The target was an Hpt domain-containing protein from Hymenobacter.

Target sequence: MSSSHPAEPACTNHTPLYNLSALGRLAHDAGFVREFKQLVLQEMPERLADLEAAVTAANWTRVVRESHSLKSTMGQLGLPEPAHLLRQMELAAASQPVRAQLRGWLRRLRLAVAPVLLAFQQELRADRFAPVIR

Starting binder: MEDLEVIKFIIDLLFFRAKRGRPISRSFLSSFIKYFAEVTGMSKEEVDRLEKKVENSFDSFESLKEVLKDLADFVDD

The predicted pose of the binder on its target:
Amino acid sequence: MSSSHPAEPACTNHTPLYNLSALGRLAHDAGFVREFKQLVLQEMPERLADLEAAVTAANWTRVVRESHSLKSTMGQLGLPEPAHLLRQMELAAASQPVRAQLRGWLRRLRLAVAPVLLAFQQELRADRFAPVIR
Amino acid sequence: MEDLEVIKFIIDLLFFRAKRGRPISRSFLSSFIKYFAEVTGMSKEEVDRLEKKVENSFDSFESLKEVLKDLADFVDD
Repeated sequence: MSSSHPAEPACTNHTPLYNLSALGRLAHDAGFVREFKQLVLQEMPERLADLEAAVTAANWTRVVRESHSLKSTMGQLGLPEPAHLLRQMELAAASQPVRAQLRGWLRRLRLAVAPVLLAFQQELRADRFAPVIR
Repeated sequence: MEDLEVIKFIIDLLFFRAKRGRPISRSFLSSFIKYFAEVTGMSKEEVDRLEKKVENSFDSFESLKEVLKDLADFVDD
């Protein structure tokens, strides 16, 4: 207990995986936040698959629409890198789309979102106060 | 402006879920309705009518979609 590590930094910058403060007062309702995380877990993989299908089909109008919508969702989750990637996808699809570049951004988007979804899943499993039947 | 954006986002999320026949918990919807009423300045009488309609919305997804349409119409004014 008396041994300390003077070489260790006094403070480590730790960026949270997500930030739900955009939900305002709803972020303080634990039950609401729990259900919100469940909704995101169920919907996000389908939304990302829809975006991927649009890129694969070279349906650039659809890529613009879906990137714009997902960008807003990422803002509500406090995810600046996903939001930035979606902005890049939106702008490129509206101007000079290159499918390989959009696929690259999509891969990075999936990598950035995956830890957030895993954290939601783990947090929801750790909450053991759920009725067995009702 | 931020509160209104949250409201519209949650309404859209619930519509999307209702269209797919996925359930929404009573506590989730109740918490959202309370927030909605606060942000939009609903009168107590309007809140009471809305809460009764919400309680009946758990009978069917059609009833739930009607409630969500009412909320969307309210914020479009």

Every structure and binding outcome described here was predicted by computation rather than measured.

## Round 1: I10R

I10R was expected to reduce affinity greatly. Ile10, on the binder's first helix, had rested against target Phe32, whereas the arginine variant could not be placed reliably. Burying a charge beside that aromatic ring was probably too costly. The starting design remained the baseline.

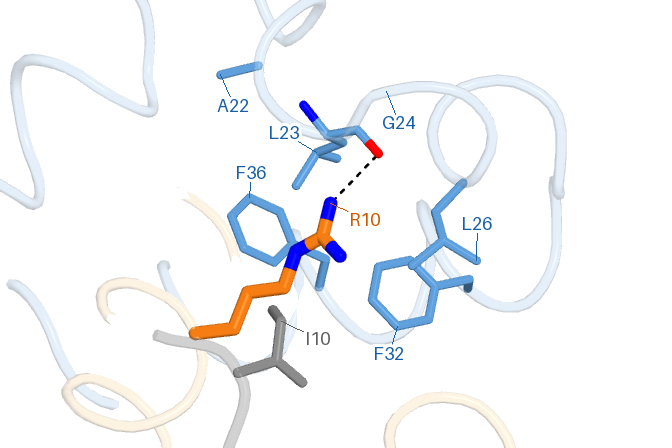
I10R near target Leu23, Leu26, Phe32 and Phe36, with the old side chain gray, the new one orange and target residues blue. Dashes in these pictures mark polar contacts in a single prediction; the description keeps to bonds found in a majority of the models.

## Round 2: F28Y/S31R

F28Y/S31R was expected to make a weaker binder and was dropped. On the binder's second helix, Phe28 had nestled among target Phe32, Glu35, Phe36 and Leu39, while Ser31 grazed target Leu26, Asp29 and Phe32. The added hydroxyl or the bulky arginine may have disturbed this patch, but no dependable complex emerged to show which.

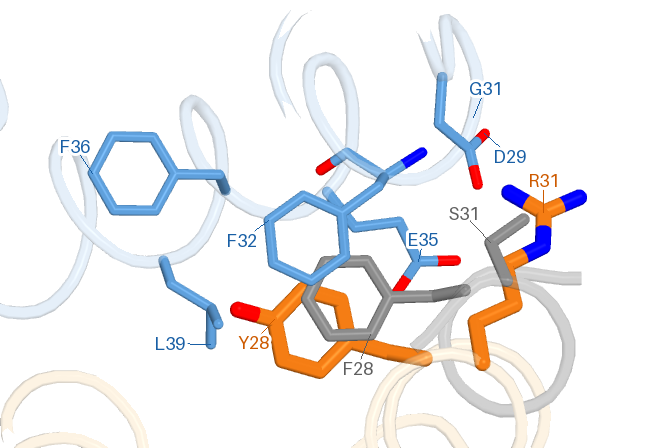
F28Y/S31R with target Asp29, Phe32, Glu35, Phe36 and Leu39.

## Round 3: F9L/R17K/E38Y

With F9L/R17K/E38Y, the modelled interface deteriorated and the baseline stood. Binder Phe9 had lain against target Phe36, Thr73 and Gln76, and binder Arg17 and Glu38 had formed salt bridges with target Glu43 and Arg25, respectively. The substitutions altered packing and charge pairing together, and the variant's uncertain placement left the cause open.

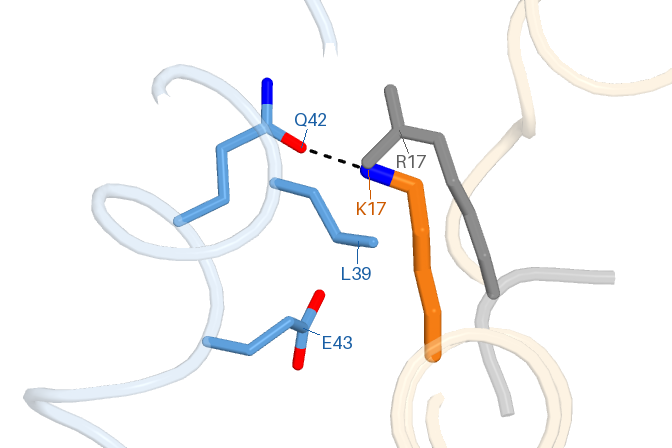
R17K with target Leu39, Gln42 and Glu43.

## Round 4: R20K/S25H/Y35W

R20K/S25H/Y35W was expected to reduce affinity and was not kept. In the baseline binder, Arg20 paired with target Glu46, loop residue Ser25 hydrogen-bonded to target Glu35, and Tyr35 leaned on target Arg25 and Leu26. The larger histidine or tryptophan may have fitted poorly, though there was no trustworthy pose to inspect.

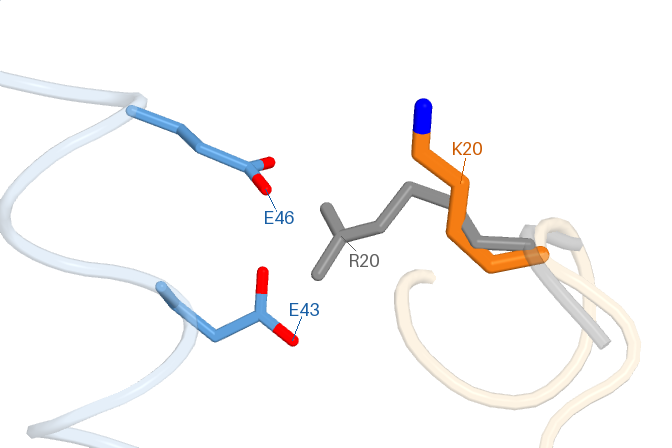
R20K, with the variant laid onto the earlier design's pose, beside target Glu43 and Glu46.

## Round 5: R22T

R22T gave what was expected to be a weaker binder, so arginine stayed. From the binder's loop, Arg22 had formed salt bridges with target Glu43 and Glu46, whereas threonine only brushed Glu43. New packing between binder Arg20 and target Glu46 apparently could not replace a long, positive side chain at this acidic patch.

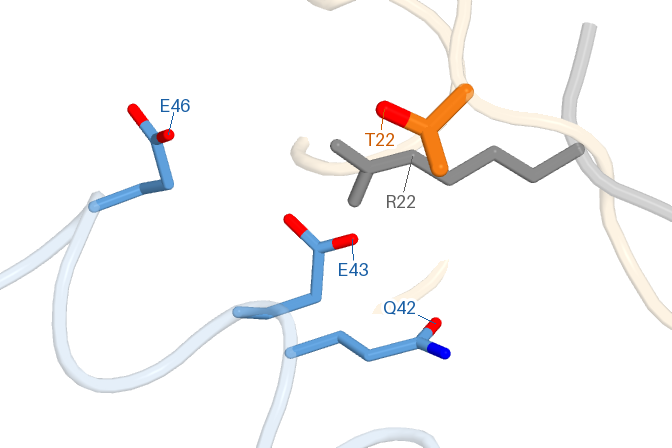
R22T with target Gln42, Glu43 and Glu46.

## Round 6: R20Y

R20Y left predicted affinity about the same and was not adopted. Binder position 20 traded its salt bridge with target Glu46 for packing on that residue and a hydrogen bond to target Asp50. Binder Arg22 also lost its bridge to target Glu43. The gains and losses seemed to cancel.

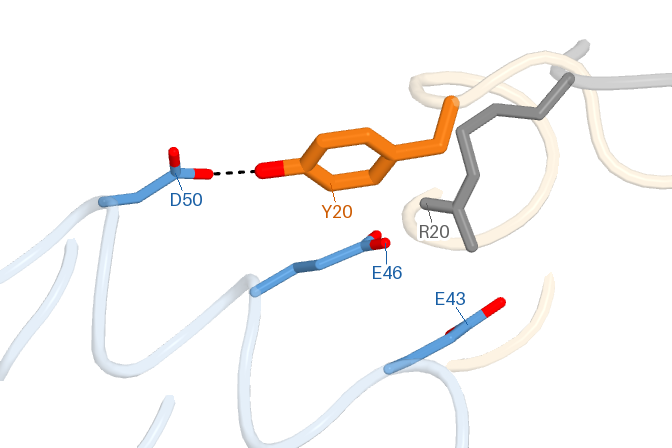
R20Y with target Glu43, Glu46 and Asp50.

## Round 7: F32L

After F32L, the modelled interface was about as good as before, and the baseline held. The binder's Phe32, on the second helix, had only skimmed target Leu26 and the target's own Phe32, and leucine still skimmed the latter. Such a marginal contact apparently did not need a ring.

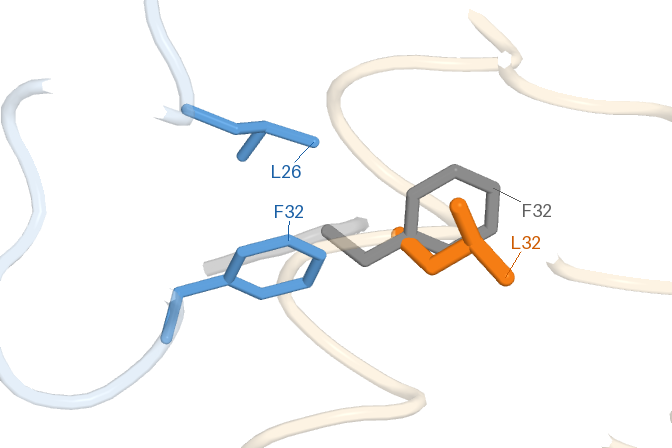
Binder substitution F32L with target Leu26 and Phe32.

## Round 8: S25L/F32L

S25L/F32L was expected to weaken binding and was discarded. The variant found no convincing position on the target. Since F32L alone had been neutral, S25L was the likelier cause: a leucine side chain cannot supply the hydrogen bond that binder Ser25 had made to target Glu35.

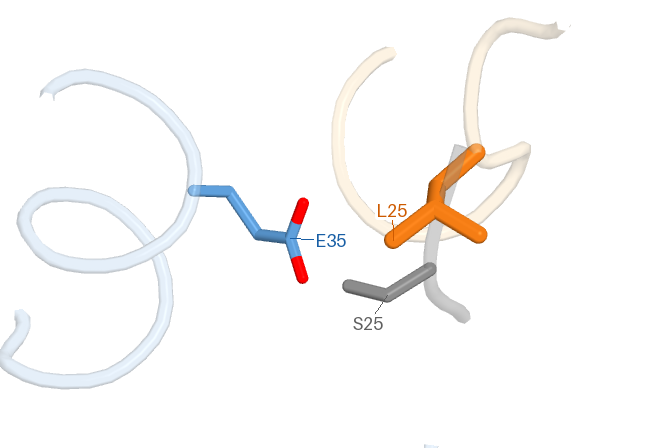
S25L with target Glu35.

## Round 9: R17P/F28Y

R17P/F28Y made little difference to expected affinity and was not carried forward. Binder Pro17 lay against target Leu39 and Glu43, without arginine's hydrogen bond to Gln42 or salt bridge to Glu43. Binder Tyr28 retained target Phe32 and Glu35 but gave up Phe36 and Leu39. The contacts did not explain this tolerance, particularly as proline usually strains a helix.

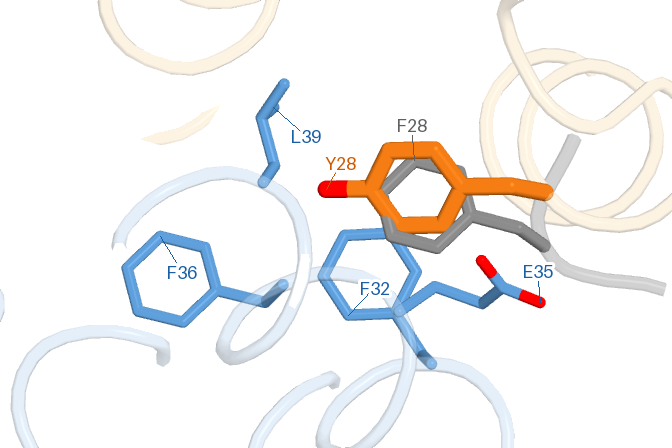
F28Y with target Phe32, Glu35, Phe36 and Leu39.

## Round 10: E5D/I10L

E5D/I10L was expected to enhance affinity and became the baseline. Binder position 5 had no persistent target contact either way, and Leu10 sat against target Phe32 as isoleucine had. The backbone of binder Phe28 gained a hydrogen bond to target Glu35 and binder Arg20 gained packing on target Glu46, while binder Leu13 lost target Leu39. Leucine's different branching may have let the helices settle better, but neither substitution was tested alone.

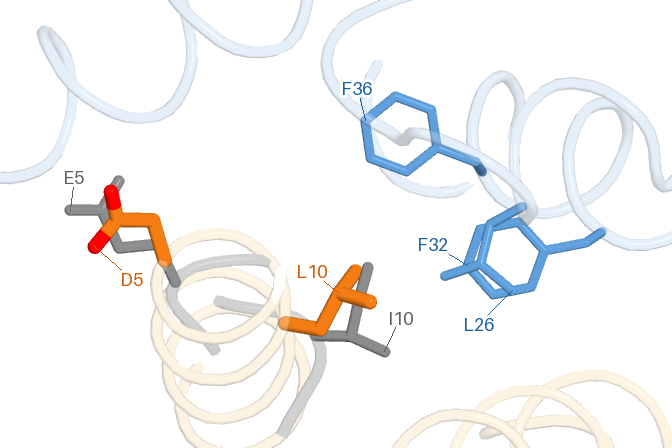
E5D/I10L with target Leu26, Phe32 and Phe36.

## Round 11: F9W

With F9W, the modelled interface deteriorated sharply, and phenylalanine was retained. Binder Trp9 kept the contacts with target Phe36, Thr73 and Gln76, added Leu23 and Ser72, and hydrogen-bonded to Thr73. Those additions did not account for the result; perhaps the larger ring fitted only under strain.

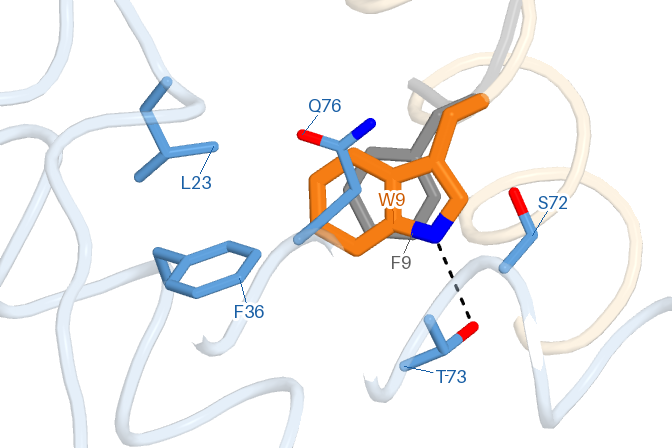
F9W with target Leu23, Phe36, Ser72, Thr73 and Gln76.

## Round 12: L10Q/R20E

L10Q/R20E was expected to be a much weaker binder and was rejected. No reliable pose emerged. Glutamine put a polar amide where binder Leu10 had met target Phe32, and glutamate reversed a charge that had paired with target Glu43, Glu46 and Asp50. Poor burial and charge repulsion could both have contributed.

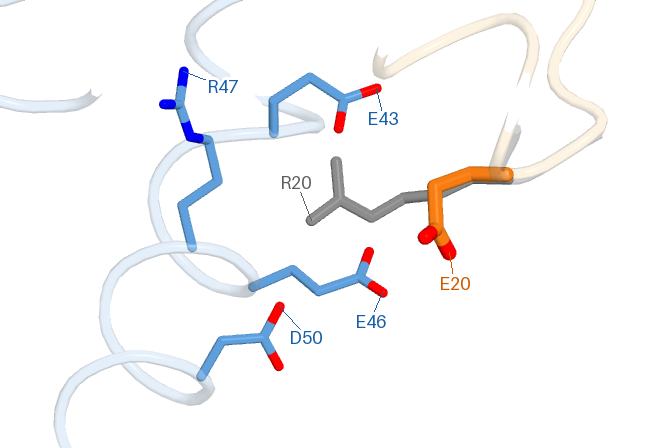
R20E, with the variant laid onto the earlier design's pose, beside target Glu43, Glu46, Arg47 and Asp50.

## Round 13: M1S

M1S was expected to give a stronger binder and joined E5D/I10L in the baseline. Neither methionine nor serine at the binder's N-terminus touched the target consistently, so the contacts offered no explanation.

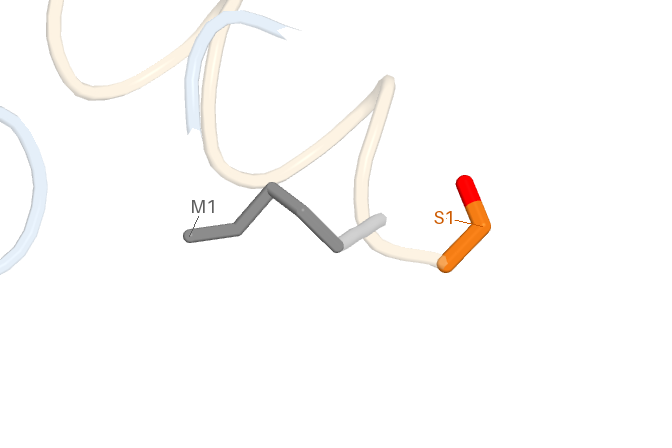
M1S, with the old binder laid onto the new pose and no target residue near enough to draw.

## Round 14: D12N/R20K/Y35F

D12N/R20K/Y35F left expected affinity essentially unchanged, and the baseline stayed. Binder Asn12 lost aspartate's hydrogen bond to target Ser69, but Lys20 preserved the salt bridges with target Glu46 and Asp50, and Phe35 still rested on target Arg25 and Leu26. Keeping the charge and the ring seemed sufficient, even though binder Leu10 lost contact with target Phe36.

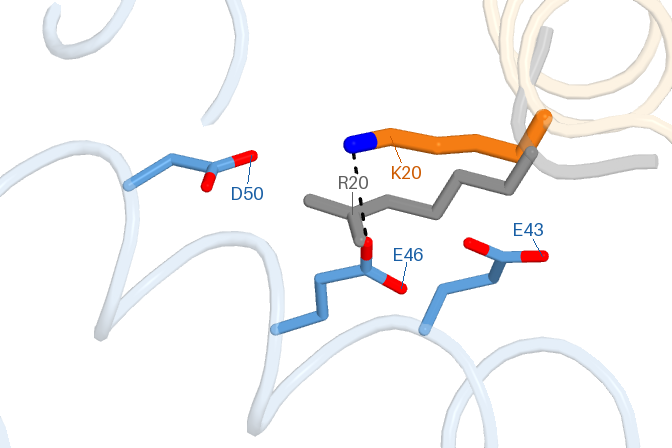
R20K with target Glu43, Glu46 and Asp50.

## Round 15: V6A/R17N/Y35F

With V6A/R17N/Y35F, the modelled interface improved, and all three entered the baseline. Binder Val6 had pressed on target Leu23; alanine only grazed it, and binder Phe9 and Leu10 now packed there. Binder Asn17 kept target Leu39 but gave up Gln42 and Glu43, while binder Leu13 regained Leu39. Binder Phe35 preserved tyrosine's contacts, and binder Ser27 lost a hydrogen bond to target Glu35. Smaller side chains may have let the first helix seat its hydrophobic face more closely, although no single substitution could be credited.

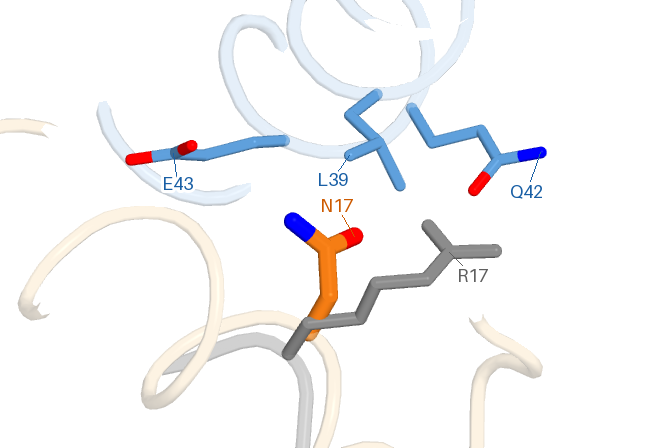
R17N with target Leu39, Gln42 and Glu43.

## Round 16: I24W

I24W was expected to reduce affinity severely and was set aside. Ile24, in the binder's loop, had made no lasting target contact, and tryptophan merely brushed target Leu39. That hardly explained the loss, though the bulky ring might have distorted the loop carrying binder Arg22 and Ser25.

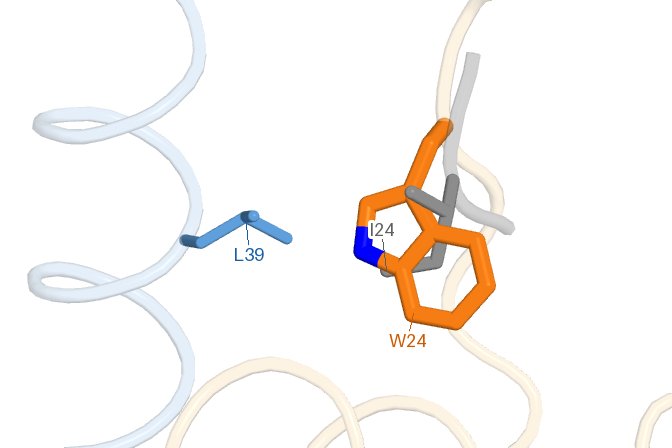
I24W with target Leu39.

## Round 17: P23K/S57A

With P23K/S57A, the modelled interface held roughly level, and neither substitution was kept. Lys23 in the binder's loop came into light contact with target Leu39, while position 57 on the third helix stayed out of the interface. A new hydrogen bond from binder Asn17 to target Glu43 brought no evident benefit.

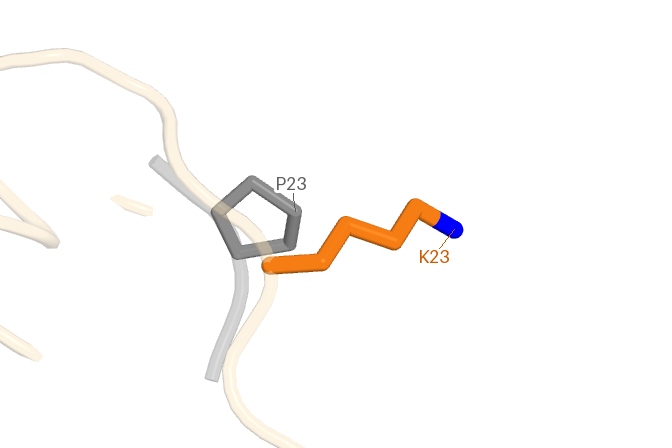
P23K, with no target residue close enough to draw.

## Round 18: F9M/R20Y/F32M

F9M/R20Y/F32M was expected to bind more weakly than the baseline and was dropped. Binder Met9 lost target Leu23, and binder Tyr20 lay on target Glu46 without the salt bridges to Glu46 and Asp50. Binder Met32 remained peripheral. Earlier tolerance of R20Y and F32L cast suspicion on F9M, but those rounds had used a different baseline.

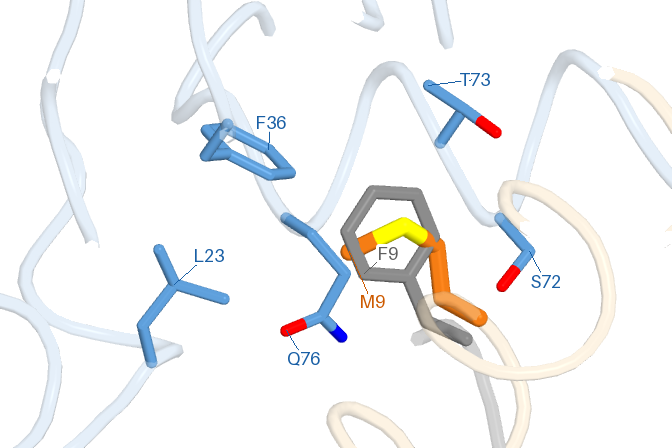
F9M with target Leu23, Phe36, Ser72, Thr73 and Gln76.

## Round 19: F9W/R20K/F28L

Under F9W/R20K/F28L, the modelled interface deteriorated greatly, so the baseline was retained. Binder Trp9 additionally reached target Leu77, Lys20 lost the bridge to target Asp50, and Leu28 no longer packed against target Phe36 or Leu39. Tryptophan had been very damaging alone and probably contributed again, perhaps compounded by the thinner packing at position 28.

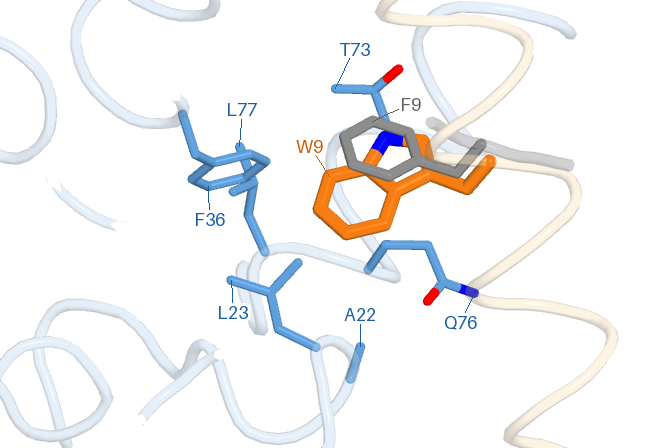
F9W with target Leu23, Phe36, Thr73, Gln76 and Leu77.

## The resulting design

The best design carried M1S/E5D/V6A/I10L/R17N/Y35F. It was expected to be a far stronger binder than the start, and its interface was predicted with confidence.

Final binder: SEDLDAIKFLIDLLFFNAKRGRPISRSFLSSFIKFFAEVTGMSKEEVDRLEKKVENSFDSFESLKEVLKDLADFVDD

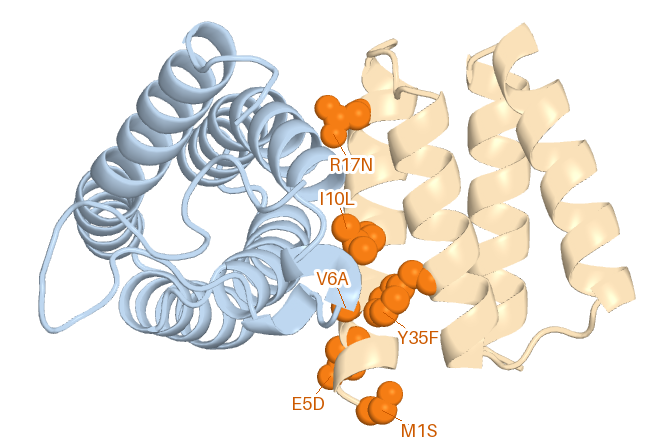
The final complex, with the target pale blue, the binder pale orange and side chains that differ from the start as orange spheres.

## What this target wanted

The predictions favored a closely fitted hydrophobic center over target Leu23, Phe32, Phe36 and Leu39, supplied by binder Phe9, Leu10, Leu13 and Phe28. No replacement tried for Phe9 did as well, and small residues at binder positions 6 and 17 accompanied better packing of this center.

Around it, they favored complementary polar groups. Binder Arg20 and Arg22 faced the acidic stretch around target Glu46 and Asp50, with position 20 tolerating lysine or tyrosine in some backgrounds. Binder Ser25 and Ser31 hydrogen-bonded to target Glu35 and Asp29, respectively. An aromatic ring at binder position 35 covered target Arg25 and Leu26, beside a salt bridge from binder Glu38 to target Arg25.

In the binder, the predictions argued most directly against arginine at position 10, tryptophan at 9 or 24, and threonine at 22. Combined substitutions also suggested avoiding glutamine at 10, a negative charge at 20 and bulky replacements for Ser25. Across the run, a good fit appeared to matter more than additional contacts.